Mutating a minibinder against a bacterial flavodoxin-like domain

The binder covers a surface of a bacterial flavodoxin-like domain-containing protein where a loop runs into an exposed strand edge, with helices on either side. The surface mixes acidic side chains, small nonpolar patches and open backbone. All structures and outcomes here are model predictions, and none is an experimental measurement.

Target sequence: MAKVLIAYASRTGKTETIANYIAEGVRFTGNEVEVKKISDIKDGAELAGYDGYIFGSPTYHRNMTGGMQQFLFKAENAGLAGKLAGAFGSYTHSGDAPGIIMDTMTHVFKMKPAELGSMNLLEDQVNTPDGIKAGQDYGRTVAGEL

Starting binder, 75 residues: RRRLVVNLSGMTPDERRAAIRRLSRHLMSSRGYQISITPSDDGVVSAAVMRGGRQVARERAASATDALLKALERL

Modelled complex:
């Protein structure tokens, strides 16, 4: 049984909702999952002890939120190399944040990217059956690699 | 221009998934690719493979895994 951390930034609750869908997908595999706002993670030491890490942010101005950028700075020294990485986010016009997050996790933190890459979800789809299924399937598939 | 040759002929479903996992991870880790999945309006999933800011493959299927497999087979 592996342990997964889902850490997210969210302003309107949309990215938080996706995080919870992904968490349910992880639970379908019989793995443990914790879902945390990045504001509740004070330093990189709190990132220790997981086998998989899934980070999420909405896209703002073709980028992740400033809070997520600061969080990734803290995470650089957390010893994540070799751990499984996933990334996700909500968007309205462009969904650039998850790809940028995954690039950081892969190339700066030297993590192992999930085979599906990152997941984008249009904000209008978040509270739909397709959105629920997409989040749960992403969580199940990523955690299935553990 | 580089082309990736993926030979899935004769593989069991498990061997095929392992090959896709190796290729997907290799592309992202070592070759500068981004891979993303996005649900579609019609209940299917789109998988996009990007390199250098350009889409180099995109496919749709009933699942994210199948969409990704189809996209990688186009490379």

The binder's first strand pairs with the target's Ser118 and Asn120, its first helix lies over the target's loop around Pro113 and Glu115, and its second helix rests against the target's Leu116. Each step mutates the best design so far, initially this one.

Applied to this binder, arginine 21 to glutamine with arginine 25 to tyrosine is predicted to be very detrimental to binding. The variant has no reliable placement on the target. Both arginines sit on the first helix, forming salt bridges with the target's Glu115 and Glu145 respectively. Losing both charges may remove the attraction that positions the helix.

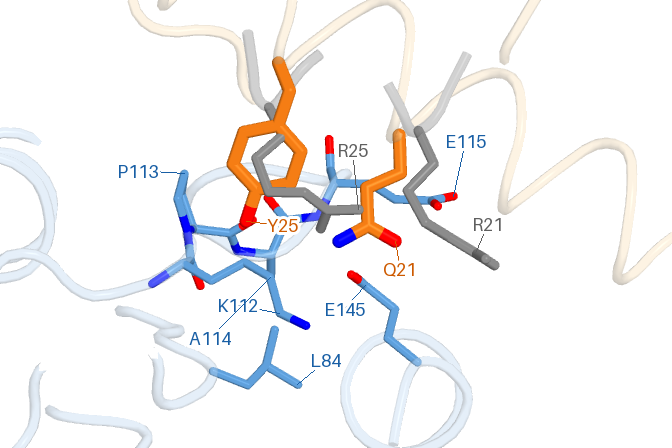
Glutamine 21 and tyrosine 25, laid onto the earlier pose near target Glu115 and Glu145, with old side chains gray, new ones orange and target residues blue. Throughout, dashed lines are the polar contacts of just the one model drawn; the text follows the consensus of the predictions, so the two can differ.

Next, glutamine 34 to arginine and valine 45 to tyrosine are examined. Predicted binding is enhanced, and this becomes the best design so far. On the first strand, Arg34 turns a hydrogen bond with the target's Asp103 into a salt bridge. On the second, where valine made no lasting contact, Tyr45 reaches the target's Ala134 and hydrogen-bonds to its Lys133 and Asp137. Either mutation could supply the gain.

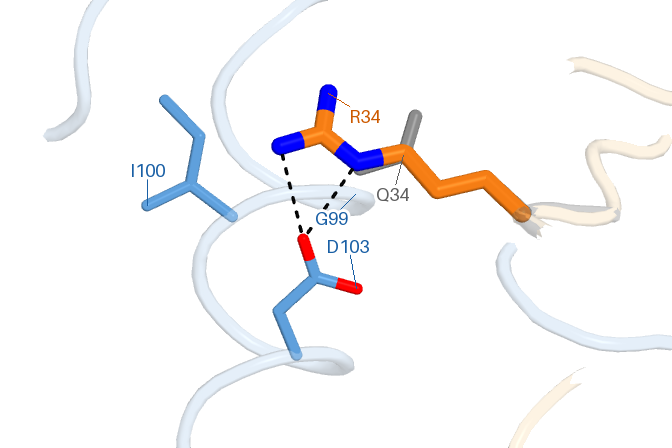
Glutamine 34 to arginine, with target Gly99, Ile100 and Asp103.

With arginine 21 to glutamate and serine 24 to aspartate, affinity is estimated to be far lower than that of the best design so far. No dependable pose emerges. Arg21 paired with the target's Glu115, and Ser24 hydrogen-bonded to that residue's backbone. Two new acids facing a glutamate probably repel it.

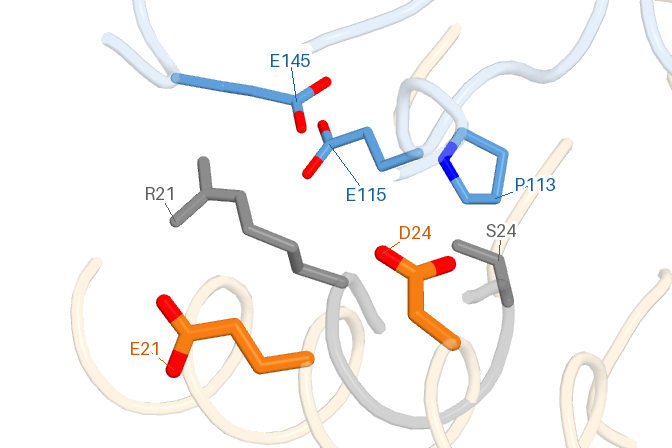
Glutamate 21 and aspartate 24, laid onto the earlier pose near target Pro113, Glu115 and Glu145.

Together, arginine 25 to glutamine, serine 40 to leucine and aspartate 41 to lysine are predicted to benefit binding, and all three are carried forward. Gln25 trades the salt bridge with the target's Glu145 for a hydrogen bond and no longer puts a positive charge beside its Lys112. On the first strand, Leu40 gains a hydrogen bond from its backbone to the target's Gln125, while Lys41 removes an acid near the target's Asp130. Less repulsion is a plausible explanation, although the binder's Asp42 now approaches Asp130.

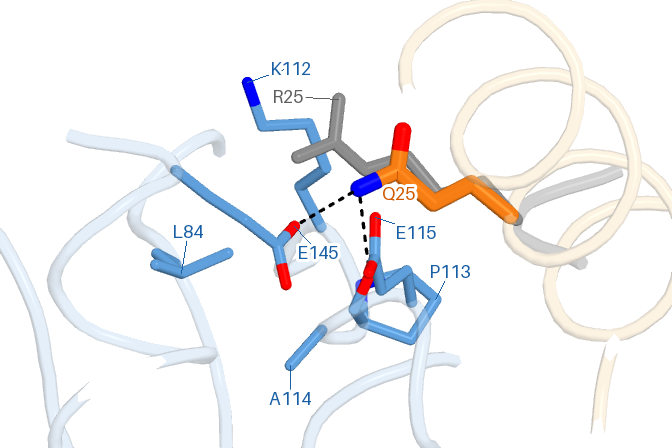
Arginine 25 to glutamine, with target Lys112, Pro113 and Glu145.

The next step takes serine 24 to arginine and tyrosine 45 to aspartate. Modelled binding is greatly diminished. Arg24 shifts to the target's Pro113 and Ala114, giving up serine's hold on Glu115. Asp45 loses the ring's contacts with the target's Ala134 and Asp137, and its charge seems ill suited to that acidic neighbor.

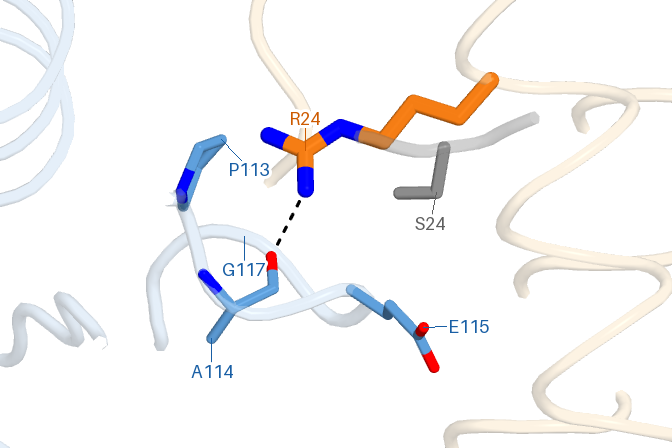
Serine 24 to arginine, with target Pro113, Ala114 and Glu115.

The variant with serine 29 to alanine and alanine 64 to methionine has an estimated affinity close to that of the best design so far, which is retained. Ala29 settles against the target's Pro113. From the second helix, Met64 extends beyond the target's Leu116 to Ala134, Asp137 and Tyr138. There is apparently room for it, but the extra packing brings no net gain.

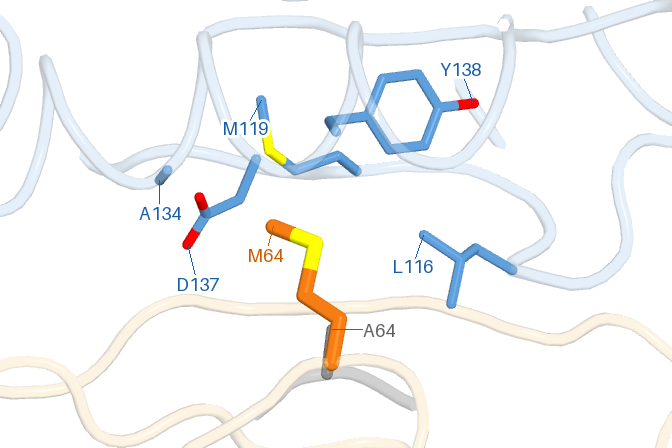
Alanine 64 to methionine, with target Leu116, Ala134, Asp137 and Tyr138.

Combining serine 29 to alanine, threonine 65 to leucine and leucine 72 to isoleucine is predicted to be detrimental. Ala29 only grazes the target, Leu65 gains contact with the target's Leu116, and position 72 stays off the interface. The binder's Arg21 loses the contact it has by now developed with the target's Glu145, but the new side chains offer no clear explanation.

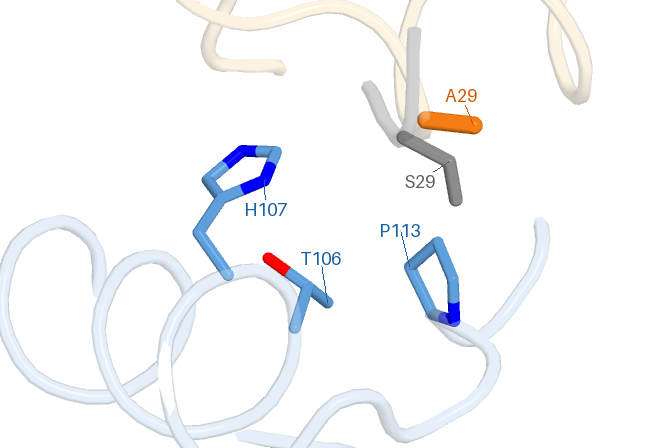
Serine 29 to alanine, with target Thr106, His107 and Pro113.

Here isoleucine 35 to tyrosine and proline 39 to glutamine are examined, both on the first strand. Predicted binding falls sharply. Tyr35 keeps the backbone pairing with the target's Ser118 but loses the packing against Gly117. Gln39 adds hydrogen bonds, including to the backbone of the target's Leu122 and Asp130, yet gives up proline's contact with Leu121. The polar bonds may not repay the lost nonpolar fit.

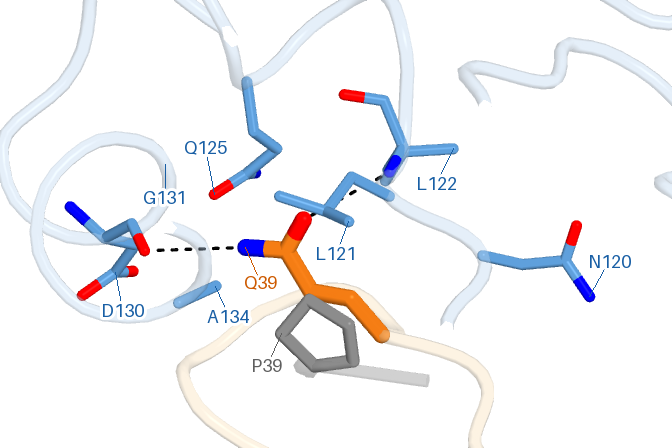
Proline 39 to glutamine, with target Asn120, Leu121, Leu122, Asp130 and Ala134.

For serine 29 to alanine, serine 30 to asparagine and alanine 64 to methionine, estimated affinity is about level with the best design so far, and none is kept. Ala29 and Met64 repeat the contacts they made when paired earlier. Position 30, on the first helix, stays clear of the target with either side chain, which may be why adding it changes little.

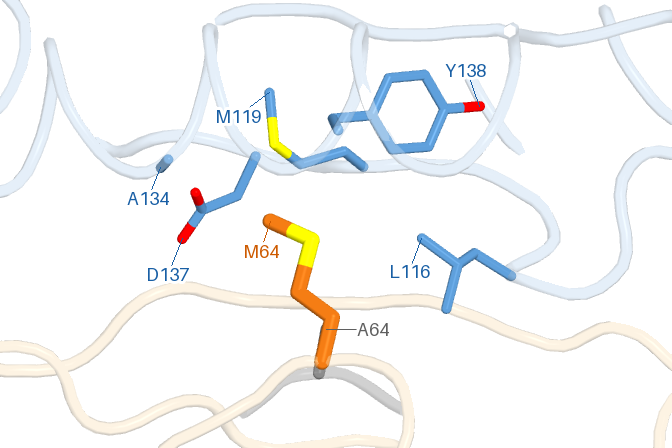
Alanine 64 to methionine, with target Leu116, Met119, Ala134 and Tyr138.

Applied together, alanine 62 to threonine and threonine 65 to leucine are predicted to be neutral and are set aside. Loop position 62 only brushes the target's Lys133, before and after. Leu65 lies against the target's Glu115, Leu116 and Thr141, which threonine scarcely reached. Its tolerance here suggests that the earlier decline involved Ile72 or that particular combination.

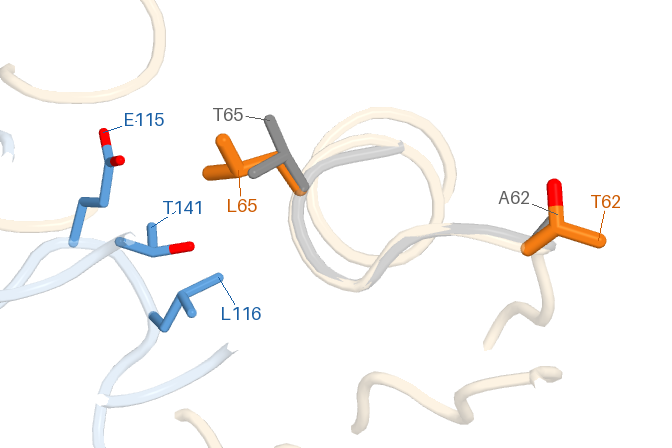
Threonine 65 to leucine and alanine 62 to threonine, with target Glu115, Leu116 and Thr141.

Glutamine 25 to arginine, leucine 40 to alanine and glycine 52 to aspartate come next. Computed binding is much diminished. Arg25 regains its salt bridge with the target's Glu145 and its closeness to the positive Lys112, while the binder's Arg21 loses Glu145. Ala40 drops the backbone bond to the target's Gln125. Position 52 has no steady target contact, though replacing a loop glycine could strain the binder.

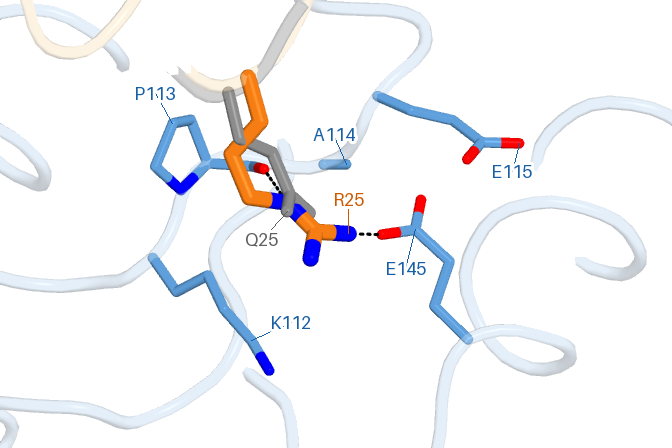
Glutamine 25 to arginine, with target Lys112, Pro113 and Glu145.

With arginine 21 to tyrosine, arginine 34 to asparagine and isoleucine 37 to leucine, estimated affinity is far below that of the best design so far. Tyr21 touches the target's Glu115 but cannot form salt bridges, and Asn34 offers its Asp103 only a hydrogen bond. Leu37 preserves the strand pairing and the contact with the target's Leu116, so the missing charges are the likelier cause.

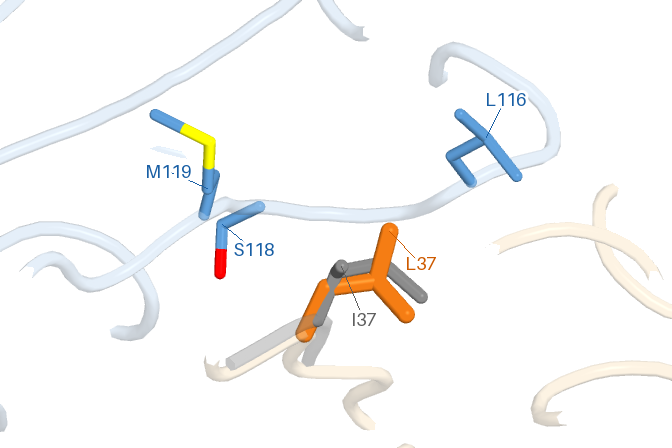
Isoleucine 37 to leucine, with target Leu116, Ser118 and Met119.

Mutating glutamine 25 to tyrosine and isoleucine 35 to asparagine is predicted to be neutral, so neither is adopted. Tyr25 still covers the target's Lys112 and Pro113, without glutamine's hydrogen bonds. Asn35 keeps the pairing with the target's Ser118 and exchanges Gly117 packing for a bond to the Glu115 backbone. Tyrosine can thus be accommodated at 25, which points toward the loss of Arg21 in the first step.

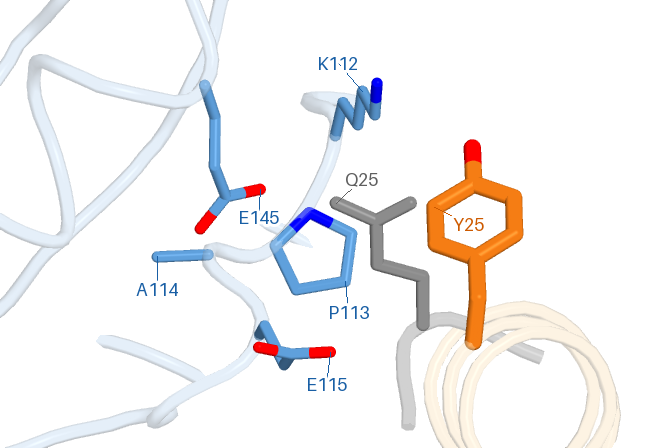
Glutamine 25 to tyrosine, with target Lys112, Pro113 and Glu145.

Now arginine 21 to glutamate and arginine 34 to glutamate are examined. Predicted binding is greatly weakened, with no trustworthy pose. These arginines paired with the target's Glu115, Glu145 and Asp103, so reversing their charges presumably turns attraction into repulsion at both sites.

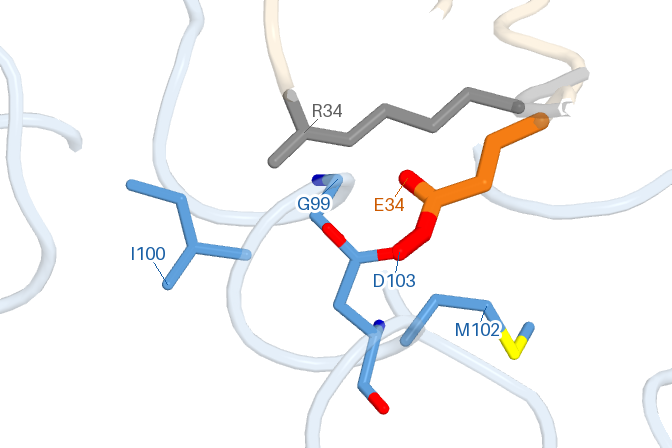
Arginine 34 to glutamate, with target Gly99, Met102 and Asp103.

The variant with isoleucine 37 to threonine, threonine 38 to serine and leucine 40 to proline has a much lower estimated affinity than the best design so far. Thr37 loses the backbone pairing with the target's Asn120, and Ser38 remains marginal. Pro40, which lacks a backbone amide hydrogen, touches the target's Asp130 and Ala134 but no longer bonds to Gln125. This end of the strand appears to loosen.

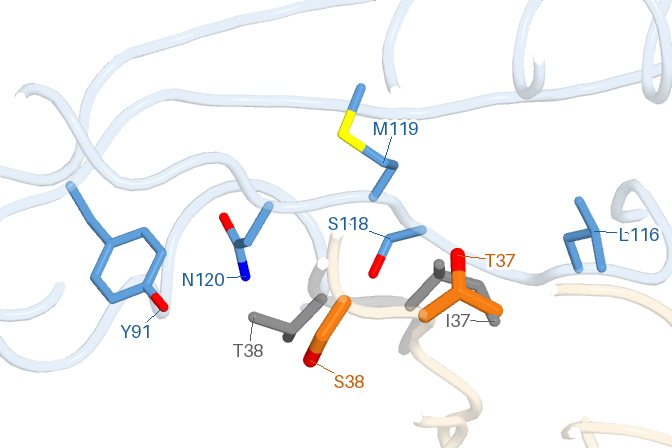
Isoleucine 37 to threonine and threonine 38 to serine, with target Leu116, Ser118 and Asn120.

Methionine 28 to tryptophan with leucine 68 to glutamate is predicted to be severely detrimental. The variant cannot be placed with confidence. Met28 lay against the target's Pro113 and Gly117, where a rigid double ring may not fit. Leu68 covered the target's Leu116, a nonpolar spot that probably suits a charge poorly.

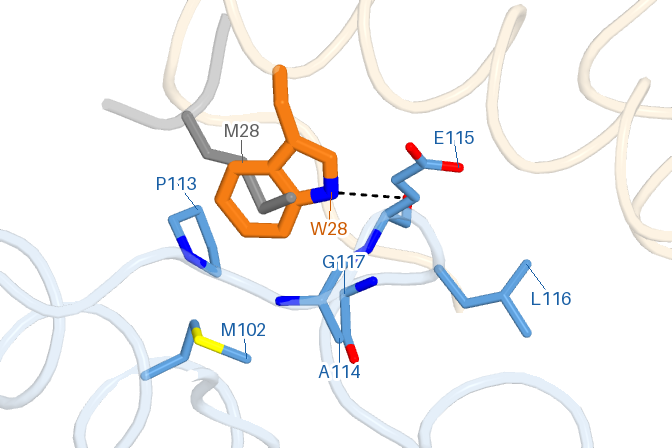
Methionine 28 to tryptophan, with target Pro113, Glu115 and Gly117.

This step takes lysine 41 to histidine, glycine 43 to lysine and tyrosine 45 to valine. Modelled binding drops steeply. Position 41 stays peripheral, but in the loop Lys43 loses glycine's backbone hydrogen bond to the target's Asp130. Val45 gives up tyrosine's contacts with the target's Ala134 and Asp137. Both losses plausibly weaken the hold on that target helix.

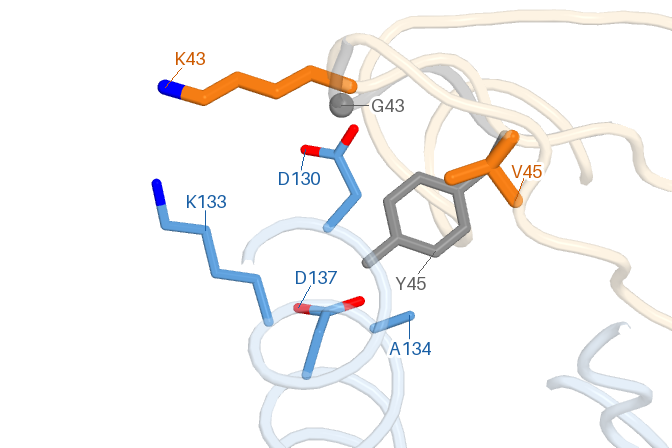
Tyrosine 45 to valine and glycine 43 to lysine, with target Asp130, Ala134 and Asp137.

With glutamine 25 to arginine, serine 36 to phenylalanine and tyrosine 45 to arginine, estimated affinity is far lower than that of the best design so far. Arg25 and Arg45 form salt bridges with the target's Glu145 and Asp137, and Phe36, replacing a marginal serine, meets its Gly99 and Asn120. However, position 25 leaves the target's Lys112 and Pro113, Arg21 loses Glu145, and Leu40 loses Gln125. The new contacts seem to come at the expense of the existing fit.

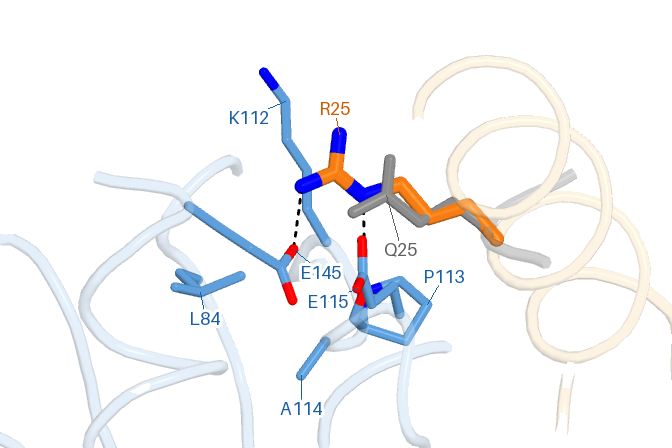
Glutamine 25 to arginine, with target Lys112, Pro113, Glu115 and Glu145.

The best design overall comes from the second and fourth steps, carrying Gln25, Arg34, Leu40, Lys41 and Tyr45. It is predicted to bind far better than the start, with a confidently modelled interface.

Final sequence: RRRLVVNLSGMTPDERRAAIRRLSQHLMSSRGYRISITPLKDGVYSAAVMRGGRQVARERAASATDALLKALERL

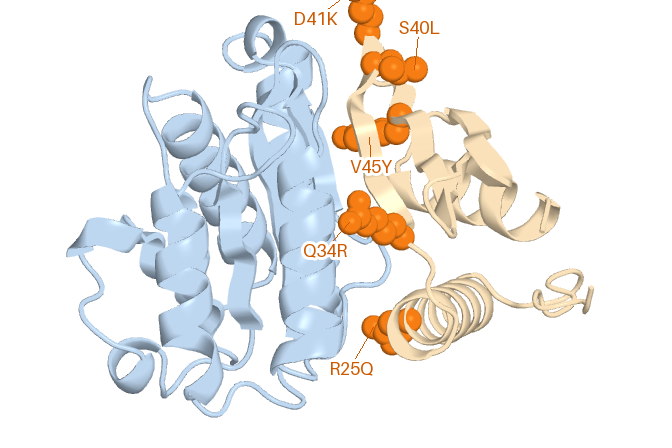
The whole final complex, with the target pale blue, the binder pale orange and side chains that differ from the start as orange spheres.

The predictions favor a binder whose Ile35 and Ile37 pair through their backbones with the target's Ser118 and Asn120, followed by Pro39 against Leu121 and backbone bonds from Leu40 and Gly43 to Gln125 and Asp130. They favor arginine at 21 for the target's Glu115 and Glu145, arginine at 34 for Asp103, and tyrosine at 45 for Ala134 and Asp137. Along the target's loop, they favor a small serine at 24, an uncharged residue at 25, flexible methionine at 28 and nonpolar side chains at 64 and 68.

The predictions argue against acids facing the target's acids or its Leu116, bulky rings at 28 or 35, and disruption of the paired strand. Larger side chains at 64 and 65 add contact without predicted benefit. Because every step changes several residues, these preferences for single positions remain inferences.